A helical minibinder against a bacterial DUF1330 protein

The starting design is an 81-residue minibinder that lays its second and third helices across a mostly helical face of its target, a bacterial DUF1330 domain-containing protein. Every structure here is predicted, and every statement about binding is inferred from those models, with nothing measured.

Target sequence: MEQLMAAYVLVDVEITNQEAYEKYREVAYPVINAFGGKYLVRGGATEVIEGDWSFDRLIIVEFESVERARQWYYSPEYRPAIDVIEKYARRKLAIVEGVAE

Starting design: MNKKETLKALSDLEGDYKELKKKGKQKEIIQMVIDIIQAFKARVAALDEKDPAGRQYIKNVAKSVKLLTGFFNRLAVEINN

Modelled complex:
Amino acid sequence: MEQLMAAYVLVDVEITNQEAYEKYREVAYPVINAFGGKYLVRGGATEVIEGDWSFDRLIIVEFESVERARQWYYSPEYRPAIDVIEKYARRKLAIVEGVAE
Amino acid sequence: MNKKETLKALSDLEGDYKELKKKGKQKEIIQMVIDIIQAFKARVAALDEKDPAGRQYIKNVAKSVKLLTGFFNRLAVEINN
């Protein structure tokens, strides 16, 4: 029996224009919602305990699979948002496969 | 909302954003939303309502229409100030 593994999109965002970033978020959320994404972390307080990690604003979105997360990221629905966000924030983004149970 | 109702709602909302864009302010954000609505329309139009995954996508897009309608109302107040 094959189990579906959730996927997690991890984003670290350095915001350079807060007001413009808030407008981006209002547009990005409907697209994430349309692909079944669920915010687990949305800029919550982050404490680095060990190592030389540095986070500005951490976001974690759960998708039902790596394939679904990729469909969202490369979608025509999300592509215009990428062009806009790059003017208002710098970001690092990765897709991470979760564990099987 | 079913497929037909969702497509009509998307078309109506697209028209609203296009009209708002004519005011000249915040055109990049407005154009981004127009592009997103057009992509939703294309994807929904291609889906088969008999397919459960297609039905779920349409339901999720319908929720997104509500969110984008709220954003339109707020943005319109800001632009027309």
């Amino acid at each position: 029996m094959e189990q579906l593994m959730a996927a997690y999109v991890l984003v670290d965002v350095e915001i350079t224009n807060q007001e413009a970033y808030e407008k981006y978020r209002e547009v990005a959320y409907p697209v994430i919602n349309a692909f079944g994404g669920k915010y687990l972390v949305r800029g919550g307080a982050t404490e680095v305990i060990e190592g030389d990690w540095s986070f500005d604003r951490l976001i974690i979105v759960e998708f039902e699979s790596v394939e679904r997360a990729r469909q969202w990221y490369y979608s025509p629905e999300y592509r215009p948002a990428i062009d806009v966000i790059e003017k208002y924030a710098r970001r690092k983004l990765a897709i991470v496969e979760g564990v099987a149970e | 909302m079913n497929k037909k109702e969702t497509l009509k709602a998307l078309s109506d909302l697209e028209g609203d954003y296009k009209e708002l864009k004519k005011k000249g302010k915040q055109k990049e954000i407005i154009q981004m939303v127009i592009d997103i609505i057009q992509a939703f329309k294309a994807r929904v139009a291609a889906l088969d309502e008999k397919d459960p995954a297609g039905r779920q996508y349409i339901k999720n897009v319908a929720k997104s229409v509500k969110l984008l309608t709220g954003f339109f109302n707020r943005l319109a107040v800001e632009i027309n100030n």

At the centre of the interface, binder Met32, Ile36 and Phe40 cover a nonpolar patch formed by target Val27, Val31, Ala34, Pro80, Ala81 and Val84. Beside them, binder Ser64, Leu67 and Leu68 gather around target Pro30. Salt bridges, which pair opposite charges, ring this area: binder Glu28 with target Lys87, binder Arg43 with target Glu77, binder Arg74 with target Glu26, and binder Glu78 with target Lys23.

All substitutions are in the binder. Each design is made from, and compared with, the best one so far, called the template. The starting design is the first template.

1. Binder Glu78, on helix 3, pairs with target Lys23 but also lies near the like charge of target Glu19. What does p.Glu78Val do by removing both the attraction and the repulsion? Result: Predicted binding is greatly reduced, and the binder has no reliable placement on the target. The salt bridge probably matters more than the nearby repulsion, and valine's low preference for helices may add to the cost.

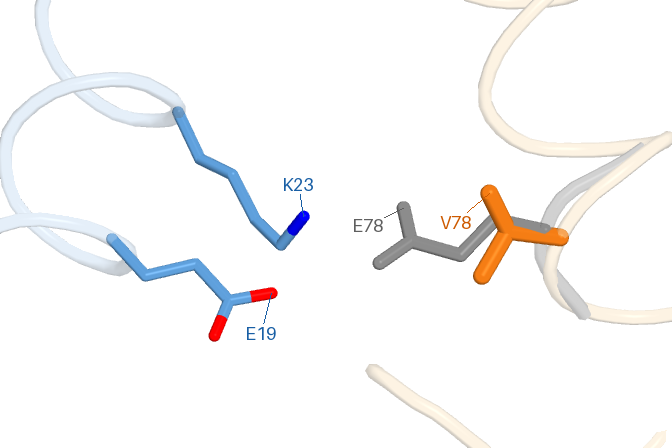
The p.Glu78Val site, with the old side chain in gray, the new one in orange, and target Glu19 and Lys23 in blue. Dashes in these pictures mark polar contacts in a single prediction; the description keeps to bonds found in a majority of the models.

2. On helix 2, binder Arg43 forms a salt bridge with target Glu77. How does the shorter, nonpolar side chain of p.Arg43Ile fare? Result: This design is expected to be a much weaker binder. Its position is too uncertain to read contacts from, but isoleucine cannot replace the charge pairing, which is a likely cause.

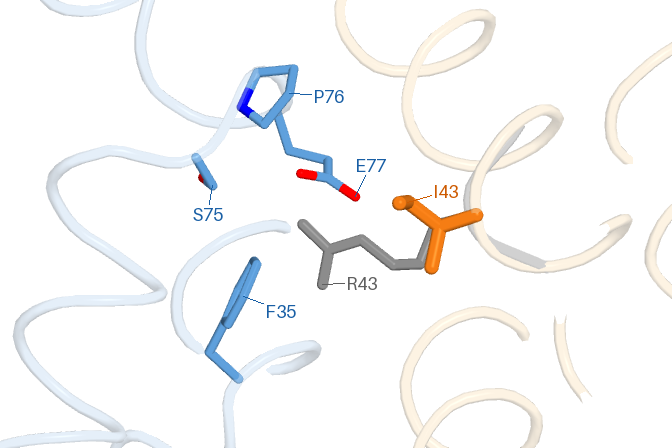
The p.Arg43Ile substitution beside target Phe35, Ser75, Pro76 and Glu77.

3. Binder Glu28 and Glu78 pair with target Lys87 and Lys23, respectively, while binder Leu67 rests on target Tyr29 and Pro30. What follows from p.Glu28Tyr + p.Leu67Met + p.Glu78Asp? Result: Predicted binding is far weaker, with no dependable model of the complex. Removing one acid and shortening another could disrupt both salt bridges, though no single substitution can be blamed.

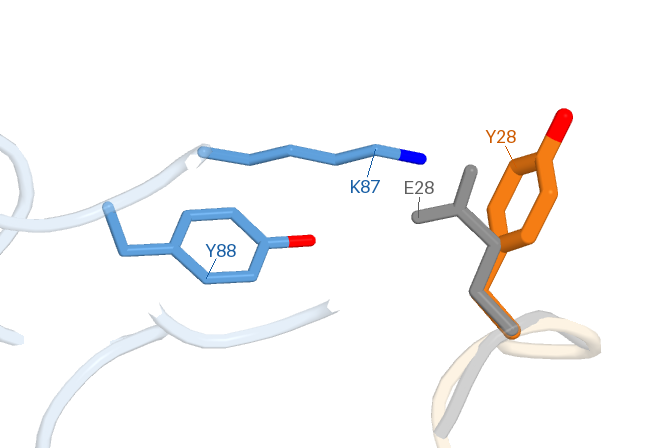
A view of p.Glu28Tyr with target Lys87 and Tyr88.

4. Binder Ala39 meets target Pro76 and Glu77, binder Phe40 lies against target Val31, Ala34 and Glu77, and binder Lys63 only grazes target Asn33. What is the effect of p.Ala39Asn + p.Phe40Arg + p.Lys63Ser? Result: Predicted binding is sharply reduced, and the docking becomes uncertain. Putting a charge against the nonpolar patch is a plausible cause, but the other substitutions may contribute.

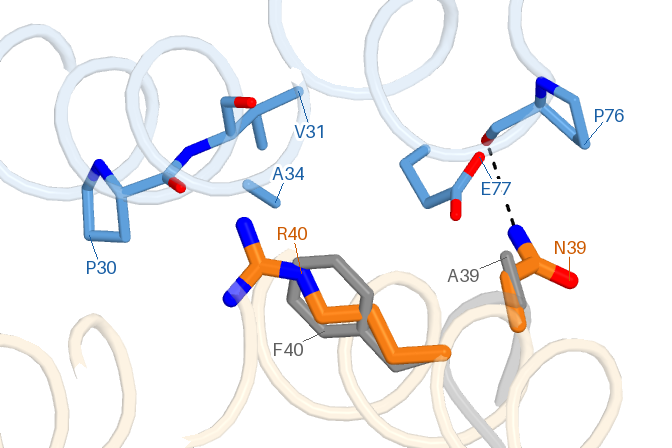
The p.Phe40Arg + p.Ala39Asn sites among target Pro30, Val31, Ala34, Pro76 and Glu77.

5. Binder Asp35 leans on target Pro80. What happens when p.Asp35Glu keeps the charge and lengthens the side chain by one carbon? Result: Predicted binding is much weaker, and no trustworthy arrangement emerges. The contacts do not explain so large an effect from so conservative a change.

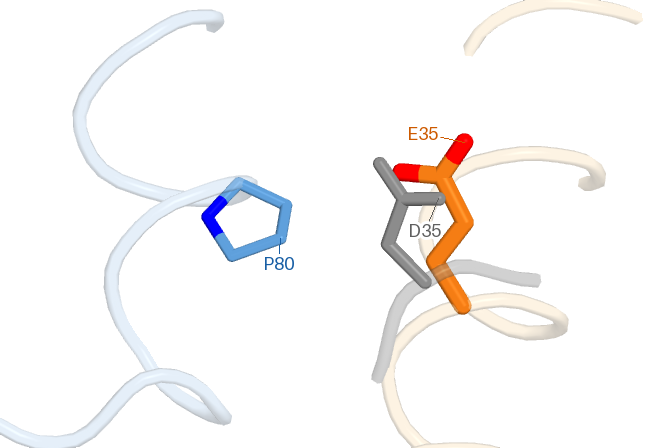
The p.Asp35Glu substitution next to target Pro80.

6. Binder Glu28 pairs with target Lys87, binder Phe40 covers target Val31 and Ala34, and binder Leu67 touches target Tyr29 and Pro30. How does p.Glu28His + p.Phe40His + p.Leu67Asn compare? Result: A far weaker binder is expected, with its placement unresolved. An acid is lost while two nonpolar side chains turn polar, and any of these changes could be responsible.

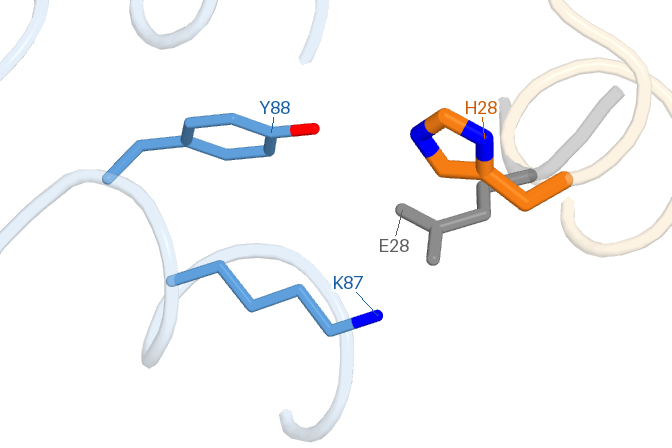
A close-up of p.Glu28His with target Lys87 and Tyr88.

7. Binder Asn60 makes a backbone hydrogen bond to target Asn33, binder Ser64 hydrogen-bonds to the backbone of target Pro30, and binder Glu78 pairs with target Lys23. What comes of p.Asn60His + p.Ser64Ile + p.Glu78Gln? Result: Predicted binding is greatly reduced, leaving no clear binding geometry. Isoleucine lacks serine's hydroxyl and glutamine lacks glutamate's charge, so lost polar interactions may be involved, as may the bulk of histidine.

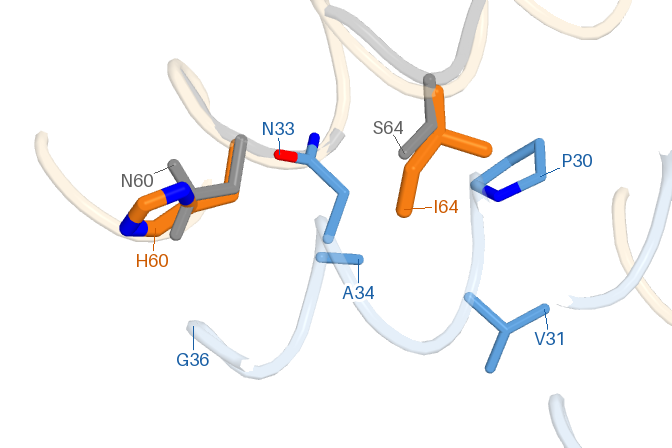
The p.Asn60His + p.Ser64Ile sites with target Pro30, Val31, Asn33, Ala34 and Gly36.

8. Binder Phe40 sits on target Val31 and Ala34, binder Leu68 on target Pro30, and binder Glu78 by target Lys23. Where does p.Phe40Ser + p.Leu68Val + p.Glu78Leu lead? Result: The design is expected to be a much weaker binder and cannot be placed with confidence. It plausibly suffers from both thinner central packing and a missing salt bridge, although their shares cannot be separated.

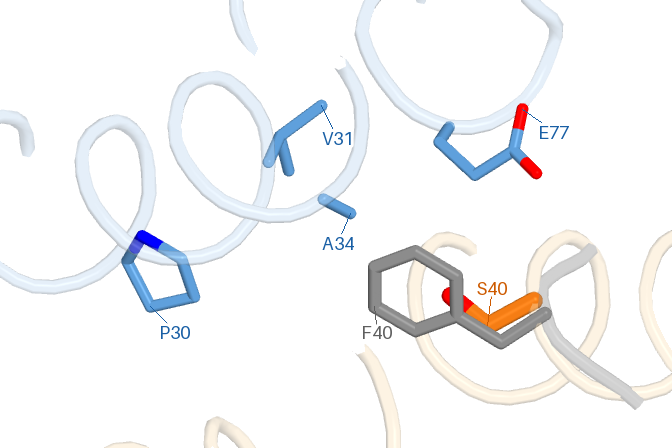
The p.Phe40Ser substitution with target Pro30, Val31, Ala34 and Glu77.

9. Binder Ile36 touches target Val31 in the middle of the interface. What does the larger aromatic side chain of p.Ile36Tyr do there? Result: Predicted binding is reduced, and the binder shifts. The tyrosine reaches target Tyr24, Val27, Ala28, Pro80, Ala81 and Val84, and binder Ile29 meets target Ala20. However, binder Glu28 trades its salt bridge with target Lys87 for a hydrogen bond to target Asn17, and binder Gln26 stops resting on target Lys23. The ring seems to make room for itself at the expense of contacts elsewhere.

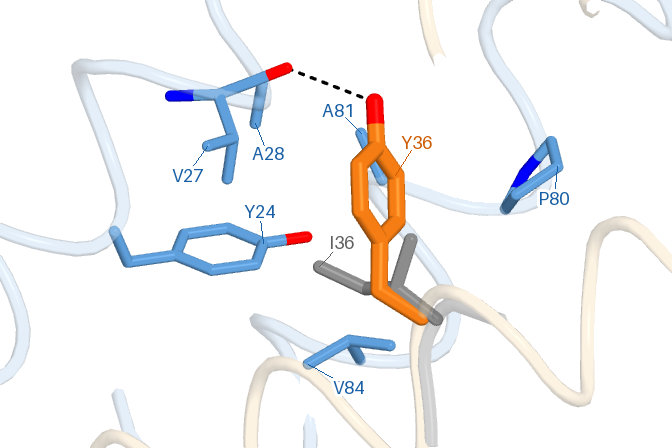
The p.Ile36Tyr site amid target Tyr24, Val27, Ala28, Pro80, Ala81 and Val84.

10. Methionine is long, flexible and comfortable in a helix. How does p.Glu78Met serve where the template's glutamate pairs with target Lys23? Result: Predicted binding is far weaker, without a reliable docked structure. Since methionine suits a helix better than valine yet also fares badly, the missing charge looks like the shared cause.

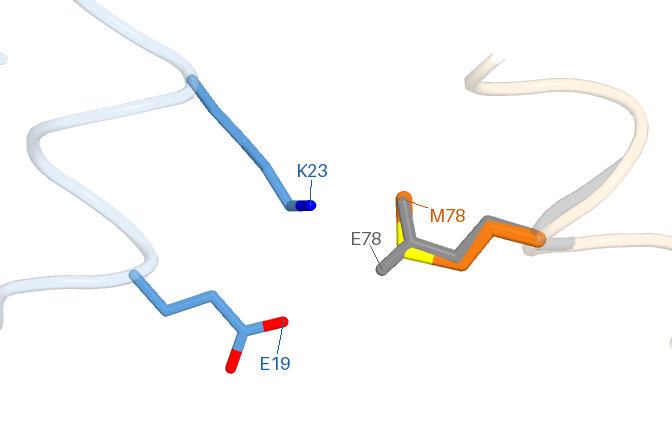
A view of p.Glu78Met with target Glu19 and Lys23.

11. Besides its hydrogen bond to target Asn33, binder Asn60 contacts target Ala34. What happens when p.Asn60Trp puts the largest side chain here? Result: Predicted binding is severely reduced, and the binder's position is left in doubt. The rigid double ring may be too bulky for a spot this close to the target helix.

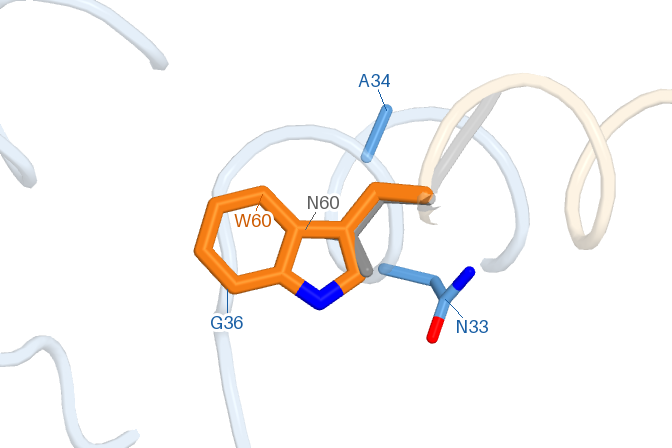
The p.Asn60Trp substitution beside target Asn33, Ala34 and Gly36.

12. Binder Ala39 contacts target Pro76 and Glu77, while binder Phe40 and Asn60 both touch target Ala34. What if p.Ala39Asn + p.Phe40Arg + p.Asn60Phe removes a ring from helix 2 and adds one to helix 3? Result: This is expected to be a far weaker binder, with no convincing fit. It shares two substitutions with design 4, and the added phenylalanine brings no rescue, though its own effect is unknown.

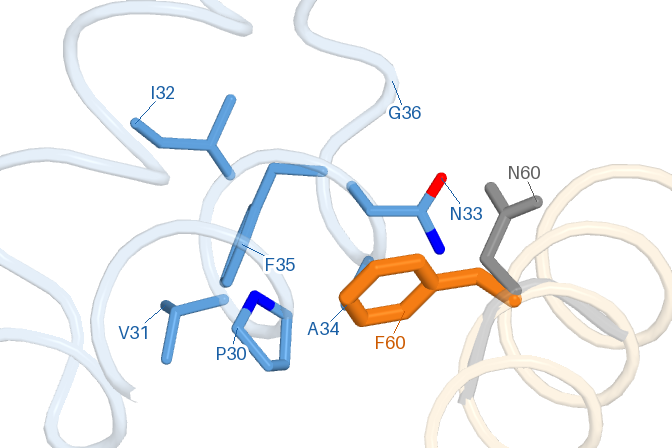
The p.Asn60Phe site along the target stretch from Pro30 to Gly36.

13. Histidine can form hydrogen bonds but carries no negative charge. What does p.Glu78His make of the site where glutamate pairs with target Lys23? Result: Predicted binding is much weaker, and the complex is poorly defined. Polarity alone apparently cannot stand in for the acid.

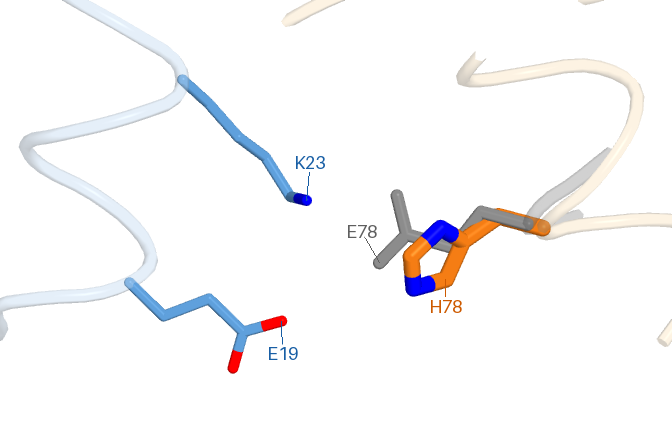
A close-up of p.Glu78His with target Glu19 and Lys23.

14. Binder Phe40 covers target Val31 and Ala34, binder Lys63 brushes target Asn33, and binder Phe71 lies on target Glu26 and Val27. How does p.Phe40Arg + p.Lys63Tyr + p.Phe71His fare? Result: Predicted binding is greatly reduced, and no new contacts can be trusted. Both phenylalanines give way to more polar side chains, which probably suit the target's valines poorly, but neither change is tested alone.

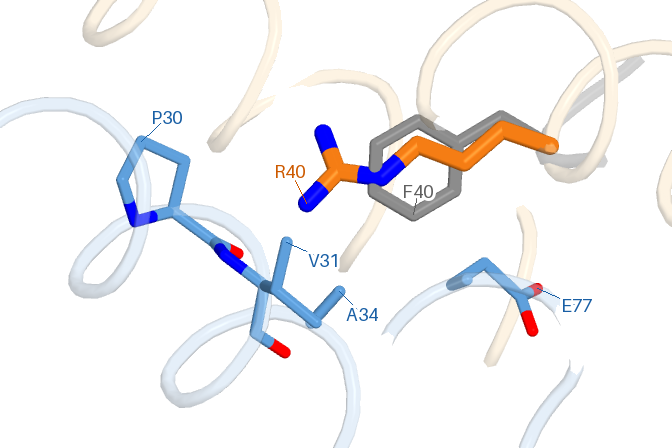
The p.Phe40Arg substitution with target Pro30, Val31, Ala34 and Glu77.

15. Binder Asn60 hydrogen-bonds to target Asn33 and touches target Ala34. What follows when p.Asn60Ile supplies a branched, nonpolar side chain? Result: Predicted binding is improved, and this design becomes the template. The hydrogen bond is gone, but the isoleucine nestles against both target residues. Elsewhere, binder Arg43 adds packing with target Glu77 and binder Phe71 with target Lys23, while binder Gln26 loses its packing against that lysine. A compact hydrophobic group seems to fit where tryptophan does not.

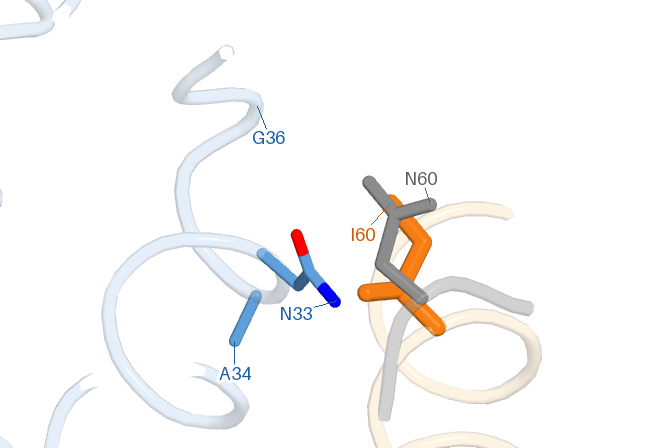
A view of p.Asn60Ile with target Asn33, Ala34 and Gly36.

16. In the new template, binder loop residue Gln26 hydrogen-bonds to target Lys23, binder Lys27 has no lasting target contact, and binder Ile36 touches target Val31 and Pro80. What is the effect of p.Gln26Leu + p.Lys27Val + p.Ile36Val? Result: Predicted binding is stronger, and all three substitutions join p.Asn60Ile in the template. Binder Leu26 lies against target Lys23, binder Val36 meets target Val27 and Pro80, and binder Val27 makes no consistent contact. Binder Val33 and Phe71 lose their packing with target Val27, as does binder Ser64 with target Pro30. Leucine may suit the lysine's hydrocarbon stem, and a smaller central side chain may seat more easily, but the gain belongs to the set.

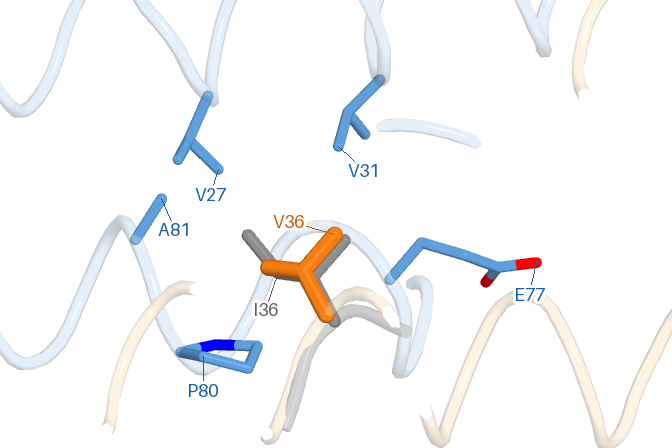
The p.Ile36Val site among target Val27, Val31, Glu77, Pro80 and Ala81.

17. Binder Glu78 still pairs with target Lys23, close to target Glu19. How does this template respond to the broad ring of p.Glu78Trp? Result: The design is expected to be a weaker binder. Tryptophan finds no stable partner on the target, and binder Leu75 loses its contact with target Lys23. The likely cost is again the missing salt bridge, which may also help hold the lysine in place.

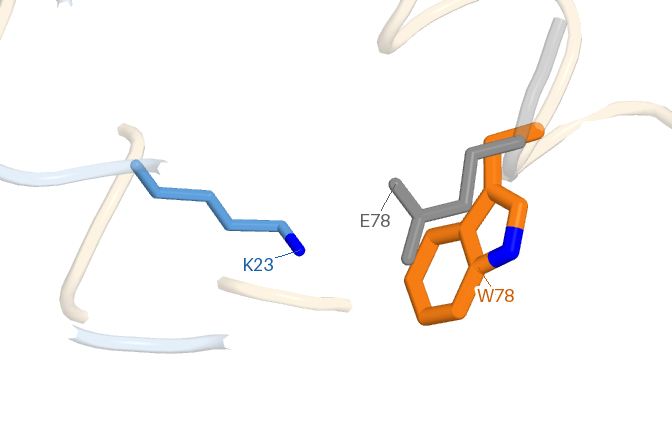
The p.Glu78Trp substitution with target Lys23.

18. Binder Leu75 rests against target Lys23, with target Glu26 nearby. What does p.Leu75Arg do between these opposite charges? Result: Predicted binding is far weaker. The arginine forms a salt bridge with target Glu26 and still touches target Lys23, but that brings positive charges together. Binder Val33 and Phe71 regain target Val27 as binder Val36 loses it, and binder Phe40 replaces binder Tyr57 on target Ala34. Repulsion and rearranged packing probably outweigh the new bridge.

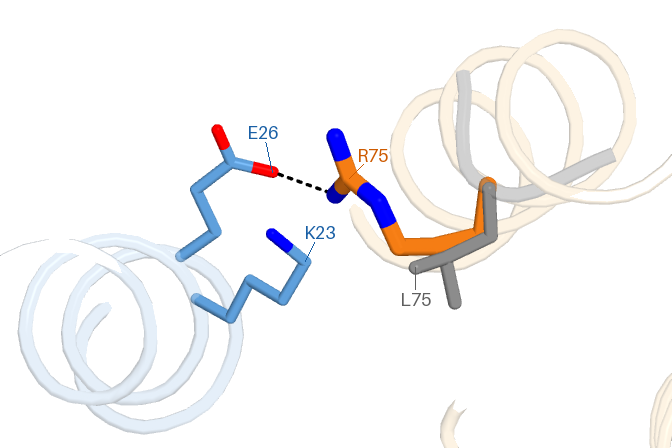
A close-up of p.Leu75Arg with target Lys23 and Glu26.

19. The small binder Ala39 contacts Pro76 and Glu77 in a target loop. What happens when p.Ala39His enlarges it? Result: Predicted binding is essentially unchanged, and the template keeps its alanine. Histidine holds the same contacts and also reaches target Pro80. There appears to be room for a ring, but touching more of the target brings no clear benefit.

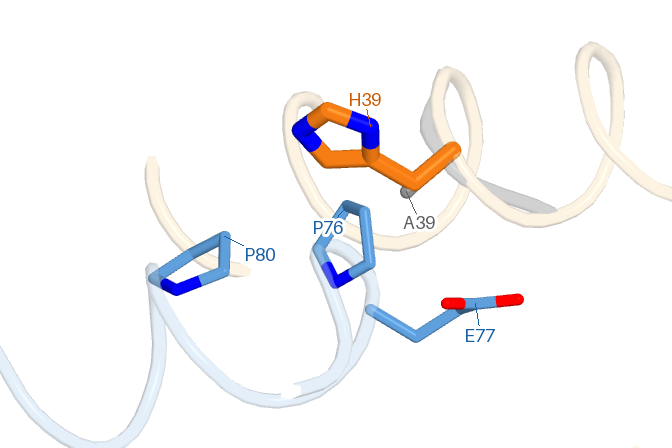
The p.Ala39His substitution beside target Pro76, Glu77 and Pro80.

The best of the series is design 16, which carries p.Gln26Leu + p.Lys27Val + p.Ile36Val + p.Asn60Ile. It is expected to be a much stronger binder than the starting design, and its interface is modelled with confidence.

Final design: MNKKETLKALSDLEGDYKELKKKGKLVEIIQMVIDVIQAFKARVAALDEKDPAGRQYIKIVAKSVKLLTGFFNRLAVEINN

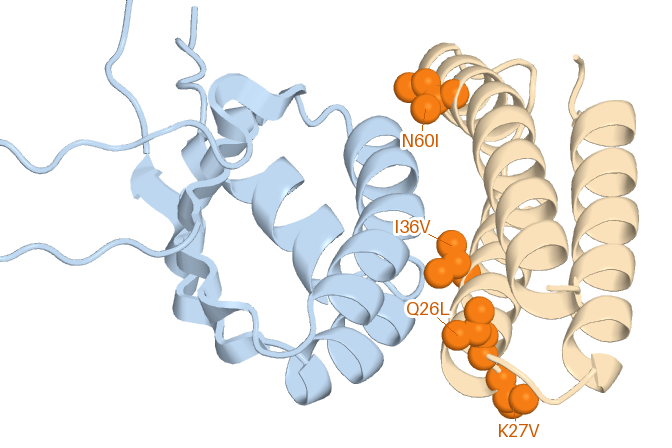
The whole final complex, with the target in pale blue, the binder in pale orange, and side chains that differ from the start as orange spheres.

Against this target, the predictions favor a closely fitted nonpolar centre. Binder Met32, Val36 and Phe40 cover the patch around target Val27, Val31 and Pro80, while binder Ile60 rests on target Asn33 and Ala34. Compact branched side chains suit binder positions 36 and 60, where tyrosine and tryptophan, respectively, reduce predicted binding. Binder Phe40 appears worth keeping, although it is only ever replaced alongside other substitutions.

Around that centre, the predictions favor matched charges, most clearly binder Arg43 opposite target Glu77 and binder Glu78 opposite target Lys23. Binder Glu28 and Arg74 also keep their salt bridges, though neither is tested alone. In the best design, target Lys23 has nonpolar neighbours too, in binder Leu26, Ile29, Phe71 and Leu75. Binder position 35 prefers aspartate to glutamate, while position 39 accepts alanine or histidine. The changes to avoid, according to these models, are removing the charge at binder position 43 or 78, crowding position 36 or 60 with a large ring, and placing a positive charge beside target Lys23.